# Nanobody variants against holo-[acyl-carrier-protein] synthase

Target, bacterial holo-[acyl-carrier-protein] synthase: MVLGVGIDIIEVSRIKQSIENYGERFLNRIYTPDEIEYSNAFKDKKYLHFAARFAAKEAFSKAIGTGLTDGFHFKEISISNKSNGEPHIILSGNTLERYAGEIFHISLSHINDVAVATVIREKI

Starting nanobody, numbered sequentially along the chain: DVQLVESGGGLVQAGGSLRLSCAASGFTFSRYQMYWGRQAPGKGREWVSGVHYDEDYYAYAKSVKGRFTISRDNAKNTLYLQMNNLKPEDTALYYCARIEHGRRTKIYWGQGTQVTVSS

A model of the two together, with the target as the first chain:
């Protein structure tokens, strides 16, 4: 049974600007160390990967119904990739404790300066 | 191929204890979050507990919190469920699972081990 759906669209240049203006303060607030390492490996395309992950976390927040309010922790939702590039959601901390009994589906896409993420929340 | 093989089920009287094990193979166990679920006769599957791969984060369904303890041994590729103060309503087929929250979330289930709690 579907319990929620979230979608988010973000401009890659907006994320690029945040990273250029605030550097590691922004990165360490939003992303896990694994996400930073993975994204940085893409050099010139790193901002696309950061933007897609940001969109994924916002889409997740919409799917659970909280939005980016009290109790939402960006770093408790990590986007990991398989060797073939397939994205997966990994939960930690209080978010794992609250939502471990549910399953999530995620899809990411991007074109030019736009990244989009969709998250579907289902009962196990 | 992912394989999950549960053991340790059986018949136990109410108030008793059992320890379930899940032997995992075919993947790098230490890189995955792992779960226990159960299915009582004539009912749908329900999740029981979950554990993070790298951090001491644990989750429990309300019905088992305080009575069940999940643990893992990454060196032995084994997931455990210690079940204490068992109740008749805990009677179910217990199975471990690996859940990947991807494009089409895939759930790898074990075959299950039967736990029967008599009153």
């Amino acid at each position: 049974m579907v319990l929620g759906v979230g979608i988010d669209i973000i401009e890659v240049s907006r994320i690029k600007q945040s990273i250029e203006n605030y550097g590691e303060r922004f990165l360490n607030r939003i992303y896990t160390p694994d996400e930073i390492e993975y994204s940085n490996a893409f050099k010139d395309k790193k901002y696309l990967h950061f933007a897609a992950r940001f969109a994924a976390k916002e889409a997740f927040s919409k799917a659970i119904g909280t939005g980016l309010t009290d109790g939402f922790h960006f770093k408790e939702i990590s986007i990991s990739n398989k060797s073939n590039g397939e994205p997966h959601i990994i939960l930690s901390g209080n978010t794992l404790e609250r939502y471990a009994g549910e399953i999530f589906h995620i899809s990411l896409s991007h074109i030019n300066d736009v990244a989009v993420a969709t998250v579907i929340r289902e009962k196990i | 191929d992912v394989q999950l093989v549960e053991s340790g089920g059986g018949l136990v009287q109410a108030g008793g204890s059992l320890r379930l094990s899940c032997a995992a193979s075919g993947f790098t166990f230490s890189r995955y979050q792992m779960y226990w679920g159960r299915q009582a006769p004539g009912k749908g599957r329900e999740w029981v507990s979950g554990v993070h791969y790298d951090e001491d984060y644990y989750a429990y369904a309300k019905s088992v919190k305080g009575r069940f303890t999940i643990s893992r041994d990454n060196a032995k590729n084994t997931l455990y469920l210690q079940m204490n103060n068992l109740k008749p309503e805990d009677t179910a087929l217990y199975y471990c699972a690996r859940i990947e929250h991807g494009r089409r979330t895939k759930i790898y289930w074990g075959q299950g081990t039967q736990v029967t709690v008599s009153s």

All structures and binding outcomes here were computed rather than measured.

## CDR1 and CDR2

In silico, the affinity of the nanobody's Q33Y mutant declined relative to the starting design, which remained the template. In CDR1, Q33 had rested against target I90 and hydrogen-bonded to the backbone of target L91. The mutant could not be placed reliably, but a rigid aromatic ring may have been too bulky for that spot.

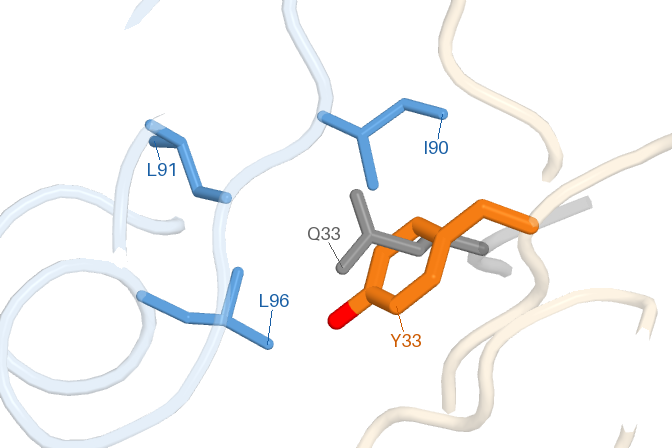
Q33Y near target I90, L91 and L96, with the old side chain gray, the new one orange and target residues blue. Each close-up shows one of several predicted models, with close polar atoms joined by dashes; the text follows the consensus of the predictions, so the two can differ.

With A59K in CDR2, predicted binding dropped. The alanine methyl had sat against L96 and E97 on a target helix. Lysine might in principle have paired with that glutamate, yet no dependable complex emerged, suggesting too little room for a long side chain.

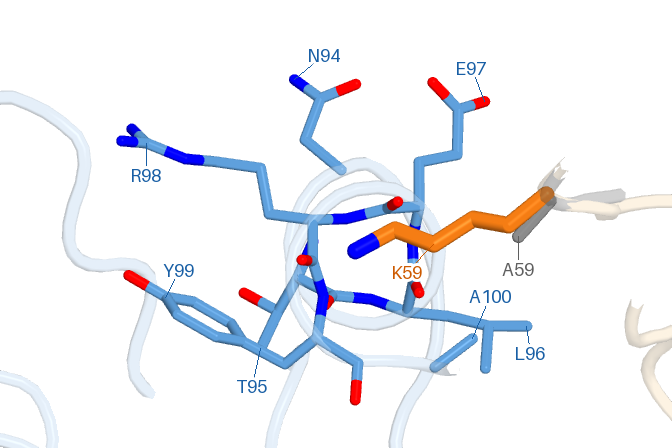
A59K, overlaid on the template's pose, beside target L96 and E97.

## The CDR3 strand contact and neighboring CDR1

Taken as a pair, Y35D and T105V appeared to disfavor binding in the model. Y35 in CDR1 had touched target A100, while T105 in CDR3 had lain against target I103 and hydrogen-bonded to target H105 and the F104 backbone. The mutant's binding mode was uncertain. Either trading a ring for a charge or losing the threonine hydroxyl could have been responsible.

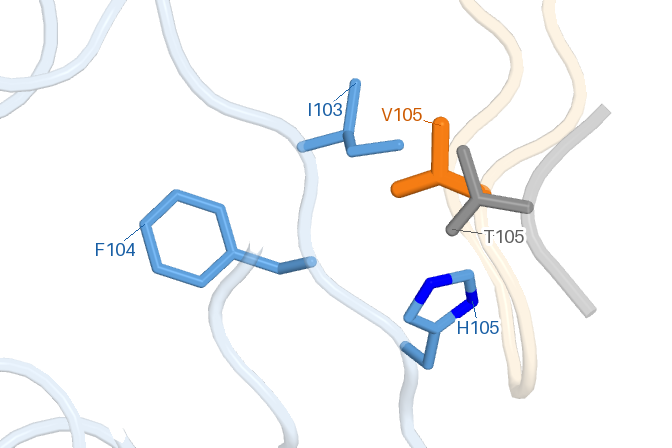
T105V, overlaid on the template's pose, with target I103, F104 and H105.

Within CDR3, G102V and R104N together were predicted to disfavor binding. G102 had made a main-chain hydrogen bond with target I106, whereas R104 had only grazed target H105. With no trustworthy structure of the mutant, I could only suspect that a branched valine hindered the close approach of the two backbones.

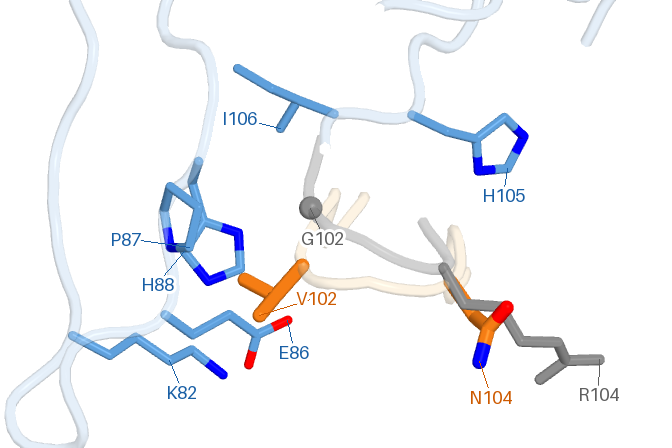
G102V and R104N, overlaid on the template's pose, near target E86, H105 and I106.

## Facing the target's loops

Honestly, the Y57H mutant looked like an improvement in the prediction, and it became the template. The CDR2 tyrosine had leaned on target S92 and G93, while histidine merely brushed target G93 and L96. A smaller ring may have suited this loop, though the lighter contacts did not explain the gain.

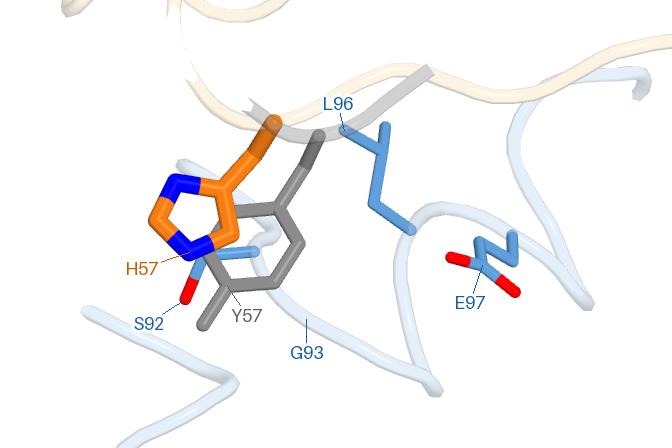
Y57H beside target S92, G93, L96 and E97.

Computed affinity improved over the template with Y35W and D56S, and both were carried forward. Where tyrosine had met target A100, the broader indole spread across target G101, E102, I103 and I124. In CDR2, H52 picked up target L96 and a hydrogen bond to the target's L91 backbone, and H57 bonded to the backbone of target G93. Position 56 made no lasting contact either way, so tryptophan seemed the likelier contributor, although it was never tested alone.

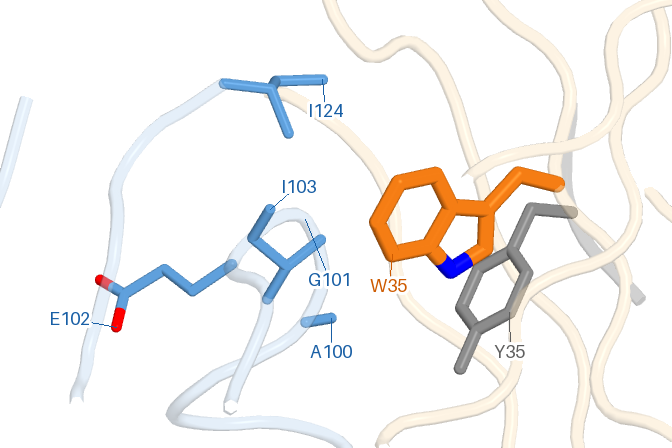
Y35W with target A100, G101, E102, I103 and I124.

## CDR3 along the target's strands, with CDR2

Given H57N, H101Q, T105P and I107V, modelled binding fell sharply. H57 had held the target's G93 loop, and I107 had covered target I103 and I124. H101 had nestled among target I89, I103 and F104, hydrogen-bonding to the backbones of I89 and F104. The mutant found no convincing orientation. Proline lacks both a hydroxyl and a backbone NH, a plausible liability beside a strand, but any of these replacements could have contributed.

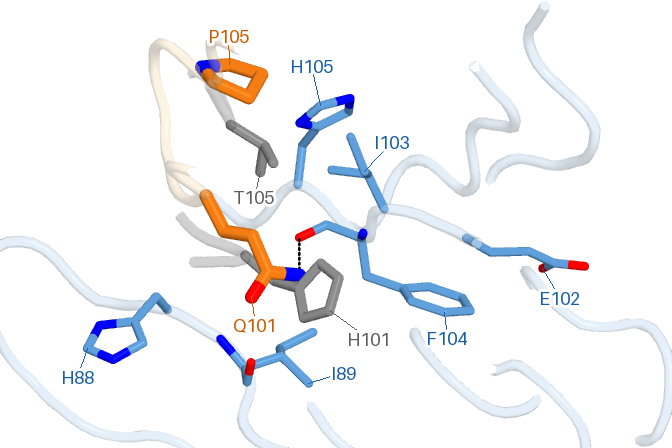
H101Q and T105P with target I89, I103, F104 and H105.

Taken together, Y58V and T105I appeared to disfavor predicted binding strongly. Y58 in CDR2 had only skimmed target E97, while T105 had been hydrogen-bonded to the target strand. The new contacts could not be read with confidence, but isoleucine, like valine earlier, had no hydroxyl to offer the backbone of target F104.

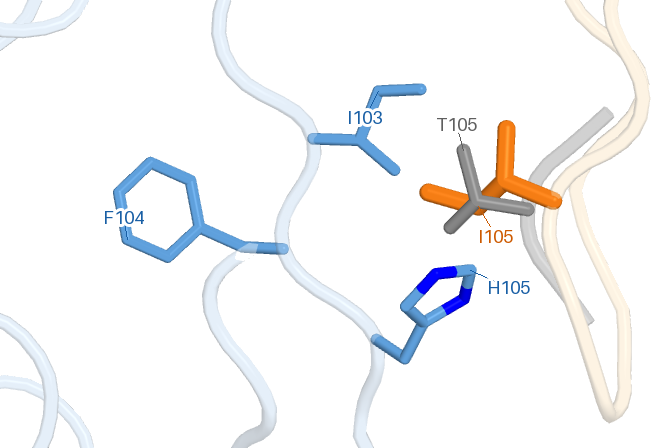
T105I beside target I103, F104 and H105.

R103K and T105D, both in the CDR3 binding loop, heavily disfavored binding in the calculation. R103 had lain against target E86 and bonded to it through its own backbone. No reliable arrangement was found for the mutant. Since lysine preserved the positive charge, my suspicion fell on aspartate, which would put a carboxylate beside hydrophobic target I103 and could not donate threonine's hydrogen bond.

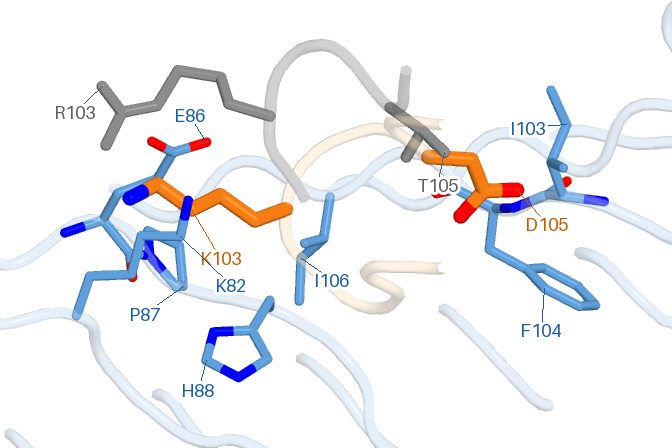
R103K and T105D, overlaid on the template's pose, near target E86, I103 and F104.

Frankly, the I99Y mutant looked like a large step backward in predicted binding. I99, at the base of CDR3, had made only glancing contact with target I103, too little to explain the loss, and the mutant's placement was unresolved. Perhaps tyrosine disturbed the packing that supported the loop.

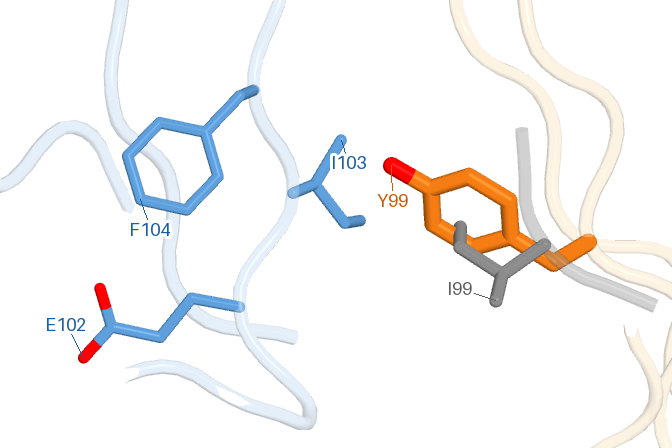
I99Y near target E102, I103 and F104.

## Across the three loops

In silico, the Q33D mutant's affinity improved, making it the new template. By then Q33 only brushed target L96, and aspartate had no persistent partner. Elsewhere, binder K65 gained a salt bridge with target E97, and H101 gained contact with target H88 and a hydrogen bond from its backbone to target K82. Meanwhile H52 lost its contacts with target L91 and L96, and H57 its bond to target G93. The benefit may have come from a resettling of the interface.

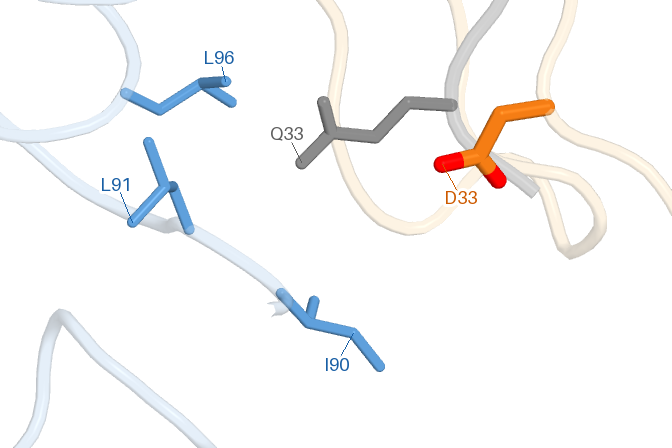
Q33D near target I90, L91 and L96.

Expected binding dropped steeply with A59I and R103F. A59 had abutted target L96, and R103 target E86, but neither new residue could be positioned with confidence. Isoleucine may have crowded the helix, as suspected for lysine, while phenylalanine removed a positive charge next to an acidic residue.

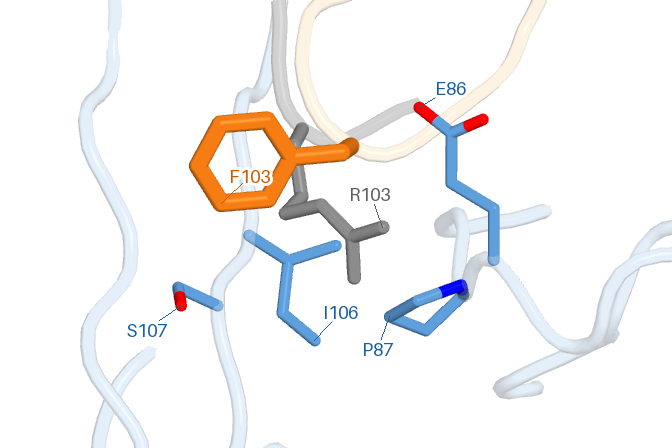
R103F with target E86, P87, I106 and S107.

As a pair, Y53L and E100D appeared to favor modelled binding, and both entered the template. Neither tyrosine nor leucine at CDR2 position 53 engaged the target consistently. In CDR3, the shorter aspartate gave up the salt bridge from E100 to target K82. The contacts therefore left this gain unexplained.

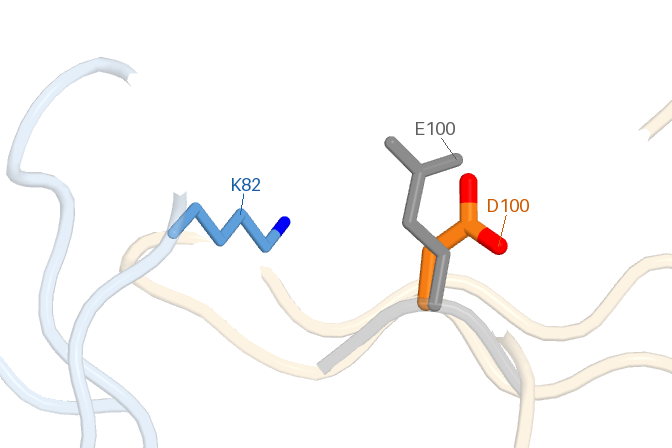
E100D and target K82.

Within the binding surface, W35L and G102W were predicted to disfavor binding severely. W35 had lain across target G101 and I124, and G102 had paired with the backbone of target I106. The mutant had no well-defined fit. Leucine offered less surface than the indole, and tryptophan at 102 may have obstructed backbone pairing, echoing the valine result.

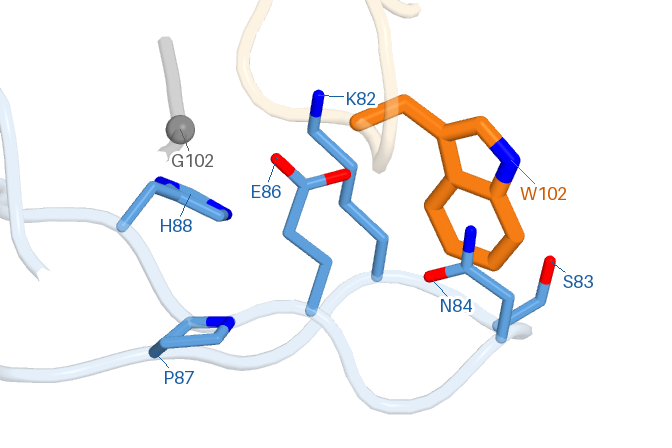
G102W, overlaid on the template's pose, near target K82, E86, P87 and H88.

Honestly, the mutant combining D33Q, H52G, D100E and T105S looked like a predicted improvement, and all four replacements were kept. The restored Q33 now hydrogen-bonded to the backbone of target A100, and the restored E100 again formed a salt bridge with target K82. S105 kept threonine's contact with target I103 and its bond to the target's F104 backbone, and its side chain also engaged target H105. Position 52 swapped a faint touch on target I90 for one on target L96.

Around them, W35 and H57 gained hydrogen bonds to the backbones of target A100 and G93, respectively, and L53 reached target I90. H57 lost its packing against target S92 and L96, and A59 against target L96. Removing the ring at 52 may have let the loops reseat, but no single replacement could be credited.

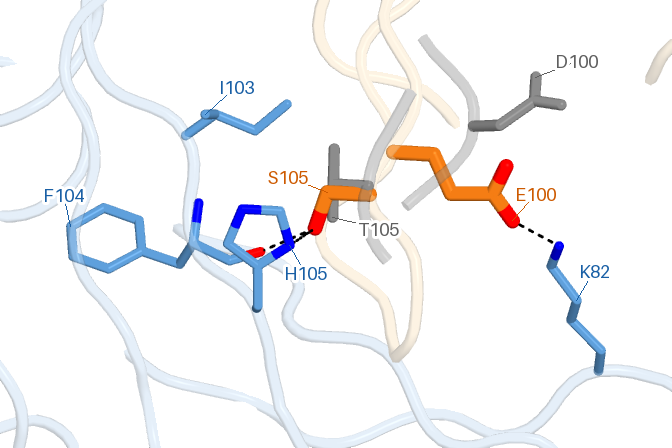
T105S and D100E with target K82, I103, F104 and H105.

## The whole interface

The best design overall was this one: DVQLVESGGGLVQAGGSLRLSCAASGFTFSRYQMWWGRQAPGKGREWVSGVGLDESHYAYAKSVKGRFTISRDNAKNTLYLQMNNLKPEDTALYYCARIEHGRRSKIYWGQGTQVTVSS

It differed from the start by Y35W, H52G, Y53L, D56S, Y57H and T105S. Its predicted binding was far better, and its interface was modelled with confidence.

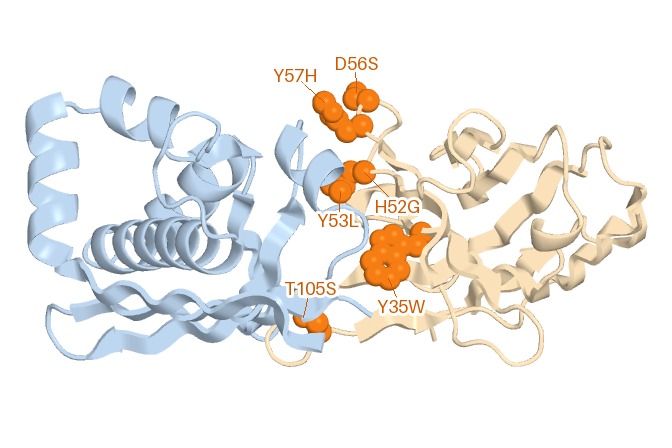
The final complex, with the target pale blue, the binder pale orange and side chains that differ from the start as orange spheres.

The predictions favored a CDR3 that hydrogen-bonded to the target's strand backbones: histidine at 101 against target I89 and F104, glycine at 102 against target I106, and a small hydroxyl side chain at 105. Beside these, R103 met target E86 and E100 paired with target K82, although that salt bridge appeared dispensable.

Outside CDR3, they favored broad aromatic surfaces, W35 and framework W47, over the target's A100–E102 loop, with W35 and framework W109 reaching target I124. In CDR2, the preferred design had leucine at 53 on target I90, histidine at 57 by target G93 and E97, and a compact alanine at 59 against the helix.

The clearest things to avoid were tyrosine at 33 or 99 and lysine at 59, each of which lowered predicted binding alone. Bulk at 102, loss of the hydroxyl at 105 and loss of the aromatic ring at 35 also looked unfavorable, though each was seen only alongside other replacements.